The target was a bacterial HIT domain-containing protein.

Target sequence: MNCIFCNIEQSRIIDQDAFFFVIRDGYPVTEGHSLFIPYRHALTWFDLTSEEHAALNALLTKQKKLLQEADNTITGFNIGMNCGEDAGQSVMHCHIHLIPRRKGDMEDPKGGVRGVIPHKQKY

Starting nanobody, numbered sequentially along the chain: QVQLQESGGGLVQAGGSLRLSCAASGSLSSDTRLGWYRQAPGKQRELVAVIYDTRTYYADSVKGRFTISRDNAKNTVYLQMDSLRPEDTAVYYCNAIDFSRGIERYWGQGTQVTVSS

A model of the two together, with the target as the first chain:
């Protein structure tokens, strides 16, 4: 049984703390799209401990700052995760997405994460 | 090691056109943000245009006159500059930020654009 996140190549890790490591997504939605992955094989965001939730929040905040300091065209973010197969989770090891957003990166971004059901993005 | 080389600068009269090219020597990942900046004498470097996959963003001062594009097969990004004005006079710099292994920022050495009135 192979979990790609349990056996991640060390060269892919761009940041880490005691609980999480960060990689760039292999299929980035936008430039700088990052994954936050617990070292412990937790299934979803809901399976994280209180300490893991706090660590995740701190690491997300750190990476947001680093990305915006490096690239001032980053003016927004989407944060999200897929919890369960029916929500589109394909790797059964918790991973949180941080997706940088830039002016004009799509024609009409209003609605944001509502677009998980594409025809429901607009309201 | 990635090196960026700009070309296409020069002297042009107001109302004229120039096309800048920036060729990358070496490998830039698909997780790379590409753009053009410029710096006029005595002024700070400013963003001119950026390209995100197939989308673009322009500074207000050049919107409608400048067009950024890229040719992935040639590993080259372009800046088409039309309706040039004397205030467009600057050194133009190509910039790449490759996010694939962290943050790797690259700058070209610049190409001079001079617009005479």

All structures and binding outcomes described here came from computational prediction, and none was measured experimentally.

After Arg33Lys, the binder was predicted to bind far more loosely than the starting design, which was retained. In CDR1, Arg33 had lain against target Glu31 and Asp71 and formed a salt bridge with the latter. The variant gave no reliable pose. Lysine keeps the charge, so the reach or hydrogen-bonding geometry of arginine may have mattered.

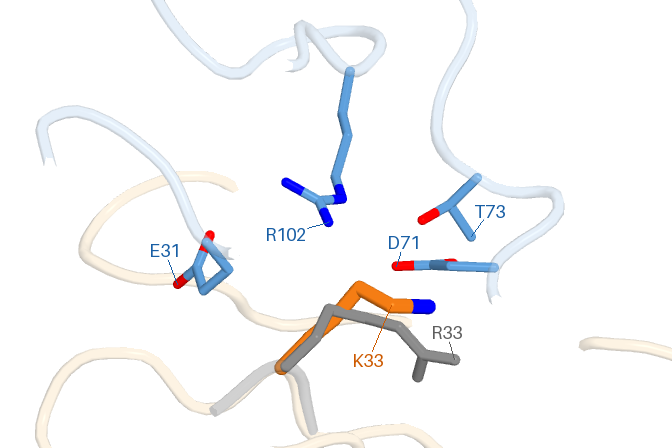
Arg33Lys laid onto the earlier pose near target Glu31, Asp71 and Arg102, with the old side chain gray, the new one orange and target residues blue. The close-ups each come from a single predicted structure, whose polar contacts are dashed; a bond that most other predictions lack is treated as absent in the text.

Following Ile97Leu, modelled binding was much weaker, and the starting design stayed. Ile97, in CDR3, had rested on target Asp71. Leucine only moves a branch one carbon outward, yet the variant could not be placed with confidence. The original contact did not explain so large an effect.

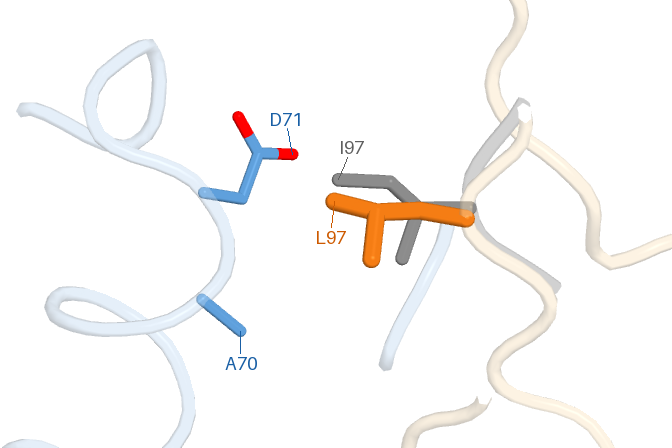
Ile97Leu beside target Ala70 and Asp71.

One would have expected the Tyr52Phe/Arg55Asn/Ser100Gly/Arg101Tyr variant to bind far more weakly than the starting design, and it was dropped. In CDR2, Tyr52 had contacted target Arg102 and Asp105, while Arg55 had hydrogen-bonded to the backbone of target Gly104 and touched Asp105 and Met106. In CDR3, Ser100 and Arg101 had only grazed target Arg24 and Ile14, respectively. No dependable complex emerged, and no single replacement could be blamed.

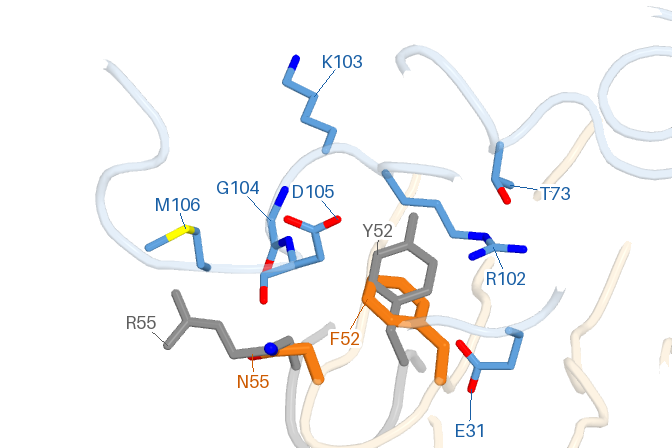
Tyr52Phe and Arg55Asn near target Glu31 and the loop from Arg102 to Met106.

What Arg55Met did was sharply reduce predicted binding, leaving the starting design in place. Methionine is long and flexible like arginine, but its uncharged side chain cannot donate a hydrogen bond to the backbone of target Gly104. That bond may have helped hold CDR2 in this particular design, although the variant's pose was too uncertain to confirm it.

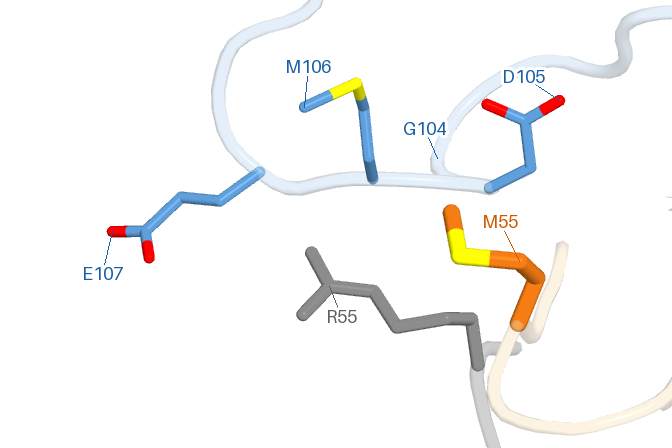
Arg55Met laid onto the earlier pose near target Gly104, Asp105 and Met106.

Predicted affinity following Tyr52Thr/Thr54Glu/Tyr57Gln/Ile97Leu turned out higher, and this variant became the best design so far. In CDR2, the smaller Thr52 lay against target Glu31, whereas tyrosine had contacted Arg102 and Asp105. Gln57 exchanged the packing of tyrosine on target Lys103 for a hydrogen bond to that residue's backbone, a suitable role for an amide. Position 54 made no persistent contact before or after, and Leu97 still rested on target Asp71.

Elsewhere, binder Arg33 gained a salt bridge to target Glu31 and a hydrogen bond to Thr73, while losing its packing on Asp71. The hydrogen bonds from binder Asp53 to target Glu31 and from binder Arg55 to target Gly104 disappeared. No replacement could be credited individually, but the effect of Ile97Leu, unfavorable on its own, apparently depended on its surroundings.

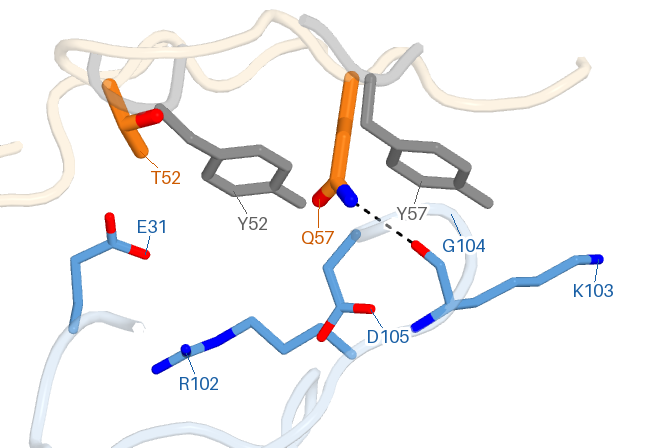
Tyr52Thr and Tyr57Gln near target Glu31, Arg102, Lys103 and Asp105, with the old binder laid onto the new pose.

After Asp31Pro/Arg101Lys/Gly102Val/Arg105Asn, the binder was expected to bind much more loosely than the best design so far, and the set was discarded. Asp31, in CDR1, had touched target Pro28 and hydrogen-bonded to the backbone of Gly32. In CDR3, Arg101 had brushed target Ile14, the backbone of Gly102 had bonded to target Arg24, and Arg105 had bonded to the backbone of target Ala70. Proline and valine restrict loop conformation, and asparagine lacks the reach of arginine. Any of these might have contributed, as no reliable pose was obtained.

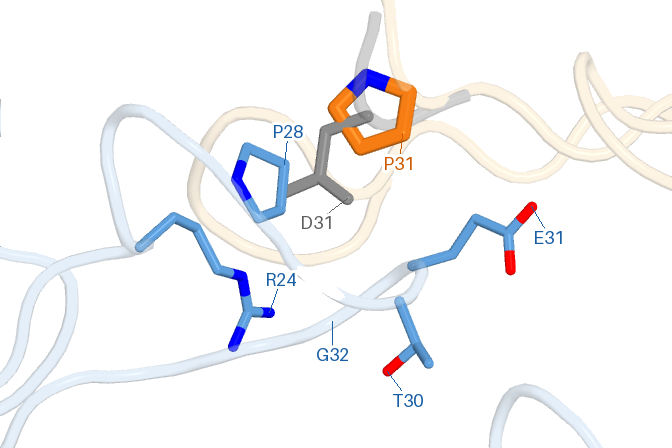
Asp31Pro near target Pro28, Glu31 and Gly32.

Following Arg33Lys, now in the improved background, predicted binding was far weaker, and arginine was kept. Binder Lys33 retained the salt bridge to target Asp71 and the hydrogen bond to Thr73, and packed against Asp71. It lost the salt bridge to target Glu31 and the packing on Glu31 and Arg102, while binder Thr52 picked up a hydrogen bond to Glu31. As lysine fared poorly in both backgrounds, the broad guanidinium group probably suited this acidic site better than a compact amine.

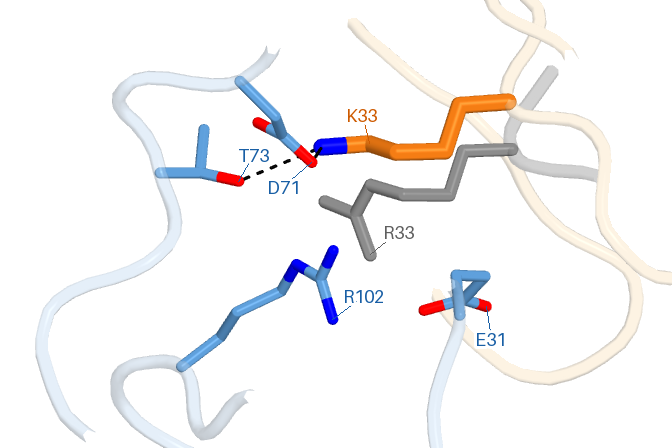
Arg33Lys among target Glu31, Asp71, Thr73 and Arg102.

One would have expected the Ile103His variant to bind much more weakly than the best design so far, so it was not carried forward. Ile103, in CDR3, had covered target Leu66, Leu67 and Ala70, a nonpolar patch on a helix. A polar imidazole ring was plausibly a poor match for that surface, though the variant could not be positioned reliably.

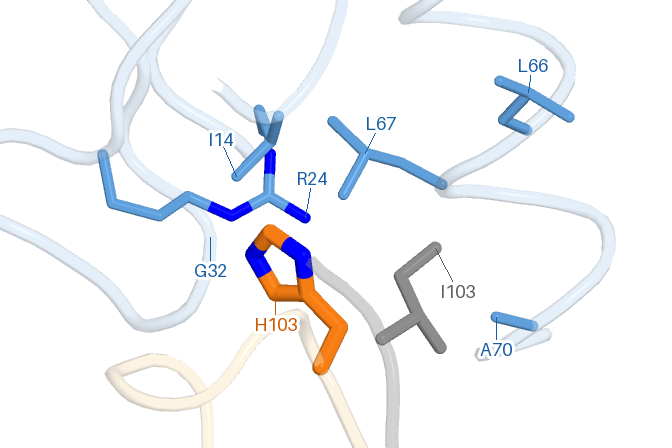
Ile103His laid onto the earlier pose near target Leu66, Leu67 and Ala70.

What Arg101Lys did was leave predicted binding about as it was, and it was not adopted. Both side chains made only glancing contact with target Ile14, consistent with a peripheral position that accepted either basic residue. This replacement was therefore unlikely to have caused the decline of the earlier combined variant that contained it.

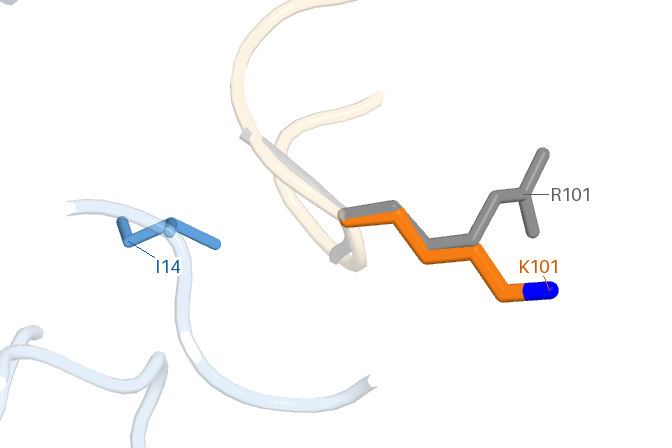
Arg101Lys beside target Ile14.

Computed affinity following Arg33Asn/Leu97Tyr/Phe99Leu/Gly102Gln turned out lower, and the best design so far was unchanged. The short, neutral Asn33 hydrogen-bonded to target Glu31, but the salt bridges of arginine were gone. Tyr97 added a hydrogen bond to target Asp71. In CDR3, Leu99 kept the backbone bond to target Arg24 without packing on it, and Gln102 traded the bond to Arg24 for packing and a hydrogen bond at target Ile14.

The pose shifted, bringing binder Tyr37 onto target Asn72 and binder Val50 onto target Thr73. Meanwhile binder Asp31 left target Pro28 and Gly32, and binder Thr52 left target Glu31. The new contacts apparently did not make up for those lost.

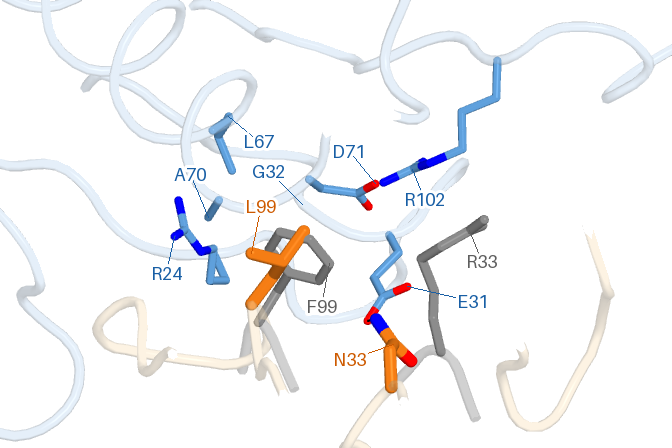
Phe99Leu and Arg33Asn near target Arg24, Glu31, Leu67 and Asp71.

After Asp31Thr/Arg33His/Thr52Leu/Arg105His, the binder was predicted to bind far more loosely, and the variant was set aside without a credible pose. Histidine is shorter than arginine and mostly neutral, so it probably could not sustain the salt bridges from binder position 33 to target Glu31 and Asp71. The set also altered the binder residues touching target Pro28 and Gly32 (Asp31), Glu31 (Thr52) and Ala70 (Arg105), leaving the cause unresolved.

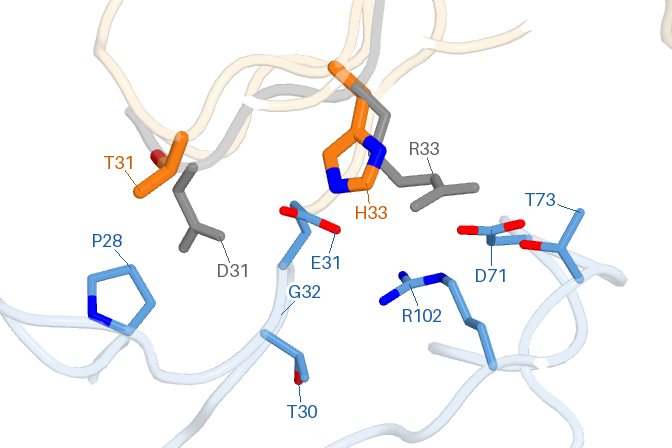
Arg33His and Asp31Thr laid onto the earlier pose near target Pro28, Glu31, Gly32 and Asp71.

Following Phe99Leu alone, modelled binding was weaker, and phenylalanine stayed. Binder Phe99 had spanned target Arg24, Glu31, Gly32, Leu67 and Asp71. Leucine preserved the backbone hydrogen bond to Arg24 but no longer packed on Arg24 or Asp71. Binder Asp31 again lost target Pro28 and Gly32, and binder Thr52 lost target Glu31. The aromatic ring thus seemed both to fill this site and to help seat the other binding loops.

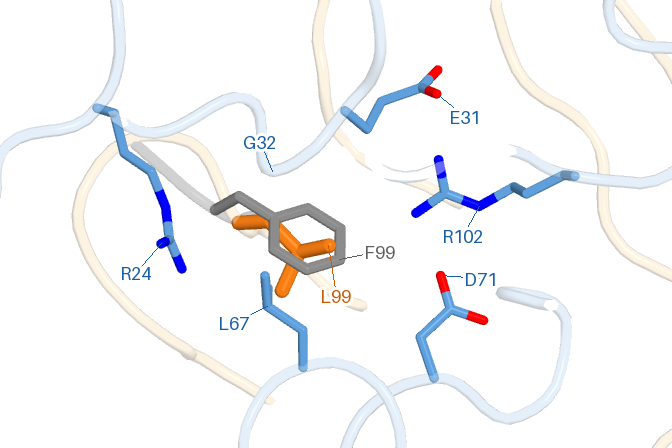
Phe99Leu among target Arg24, Glu31, Gly32, Leu67 and Asp71.

One would have expected the Phe99Ile variant to bind far more weakly than the best design so far, and it too was dropped. Ile99 kept the backbone bond to target Arg24 but packed only on Glu31 and Gly32, missing even Leu67. Binder Asp31 lost its contacts, and binder Arg33 stopped packing on target Glu31. New contacts from binder Tyr37 and Leu47 to target Asn72, and from binder Leu97 to target Ala70, did not compensate. Branching close to the backbone probably left isoleucine filling the site even less well than leucine.

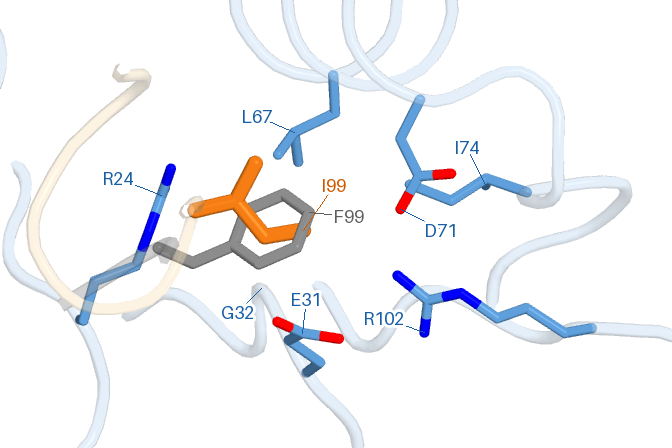
Phe99Ile among target Arg24, Glu31, Gly32, Leu67 and Asp71.

What Arg55Ile/Leu97Ala/Ser100Phe/Arg105His did was greatly reduce predicted binding, and none of it was retained. Binder Arg55 had lain on target Asp105 and binder Leu97 on target Asp71, while binder Arg105 had bonded to the backbone of target Ala70. All were shortened, and a bulky ring replaced binder Ser100, which had barely reached target Arg24. Lost packing or crowding was plausible, but the pose was too uncertain to tell.

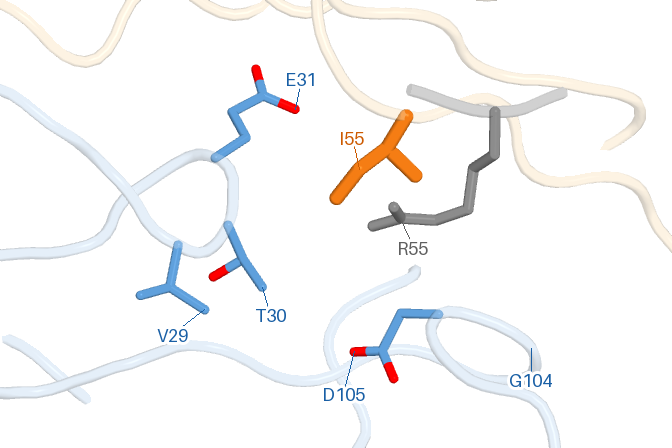
Arg55Ile near target Glu31, Gly104 and Asp105.

Predicted affinity following Asp31Asn/Thr52Leu/Arg55Asn/Arg101Ser turned out much lower, so the best design so far stood. The variant neutralized binder Asp31 beside target Pro28 and Gly32 and put a larger nonpolar residue against target Glu31. It also shortened the side chains facing target Asp105 and Ile14. No trustworthy complex was modelled, and the effects could not be separated.

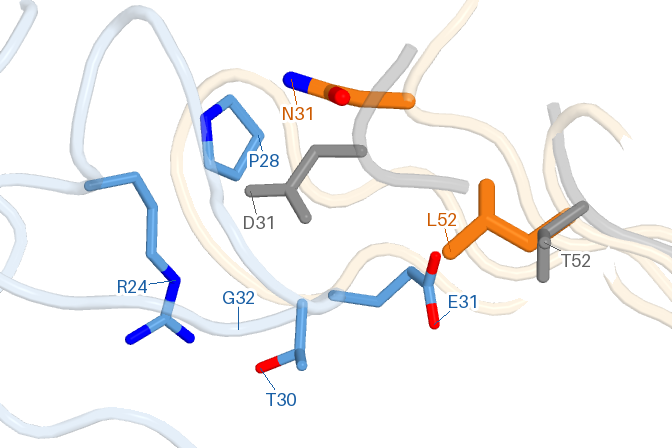
Asp31Asn and Thr52Leu laid onto the earlier pose near target Pro28, Glu31 and Gly32.

After Leu97Asn, the binder was expected to bind far more loosely, and leucine was kept. Although binder Leu97 had rested on the acidic target Asp71, a polar side chain of similar size gave no stable placement. This suggested that the position supplied nonpolar bulk, either against the target or in support of CDR3.

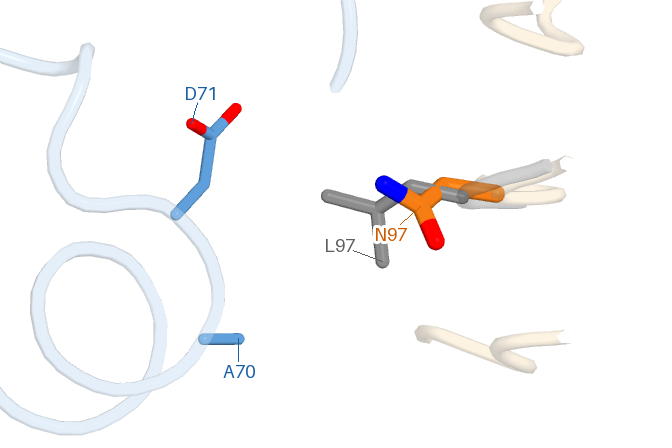
Leu97Asn laid onto the earlier pose near target Ala70 and Asp71.

Following Arg55Met, now in the remodelled CDR2, the binder was predicted to bind more strongly, and the replacement was kept. Binder Arg55 had packed only on target Asp105, whereas Met55 lay along Arg102, Gly104 and Asp105. Binder Val50 gained contact with target Thr73, and the backbone hydrogen bond between binder Asp53 and target Glu31 returned. Binder Arg33 regained its packing on target Asp71, giving up its contacts with Glu31 and its bond to Thr73.

The same replacement had been strongly unfavorable in the starting design, where binder Arg55 still bonded to target Gly104. With that bond already gone, a flexible, neutral side chain presumably cost little and fitted the loop better.

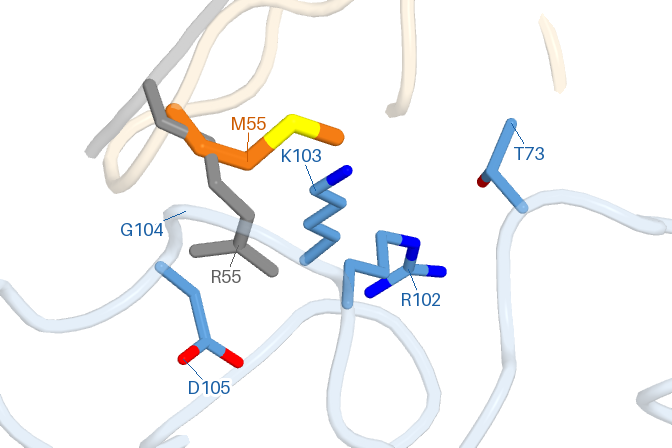
Arg55Met near target Arg102, Gly104 and Asp105, with the old binder laid onto the new pose.

The best design overall carried Tyr52Thr/Thr54Glu/Tyr57Gln/Arg55Met/Ile97Leu. It had a confidently modelled interface and was predicted to bind far more tightly than the starting design.

Final sequence: QVQLQESGGGLVQAGGSLRLSCAASGSLSSDTRLGWYRQAPGKQRELVAVITDEMTQYADSVKGRFTISRDNAKNTVYLQMDSLRPEDTAVYYCNALDFSRGIERYWGQGTQVTVSS

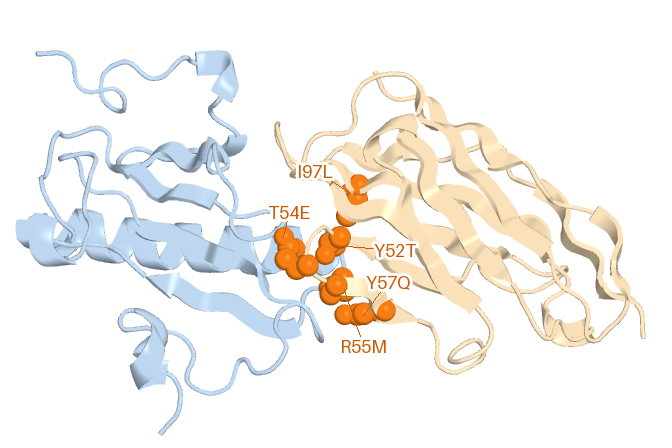
The final complex, with the target pale blue, the binder pale orange and side chains that differ from the start shown as orange spheres.

Against this target, the predictions favored an arginine at binder position 33, paired with target Asp71, and a phenylalanine at 99, spanning target Arg24, Glu31, Gly32, Leu67 and Asp71. They also favored nonpolar residues at binder 103, facing the target helix at Ala70, and at 97, beside target Asp71. Binder Asp31, Gly102 and Arg105 hydrogen-bonded to target Gly32, Arg24 and Ala70, respectively, but were never varied alone. In CDR2, the preferred combination placed a small threonine at 52 against target Glu31, a methionine at 55 along the target loop from Arg102 to Asp105, and a glutamine at 57 bonded to the backbone of target Lys103.

The predictions disfavored lysine at binder 33, leucine or isoleucine at 99, histidine at 103 and asparagine at 97, whereas position 101 tolerated lysine. Met55 and Leu97 were favored only in designs that also carried Thr52, Glu54 and Gln57, so neither could be assumed to help in another background.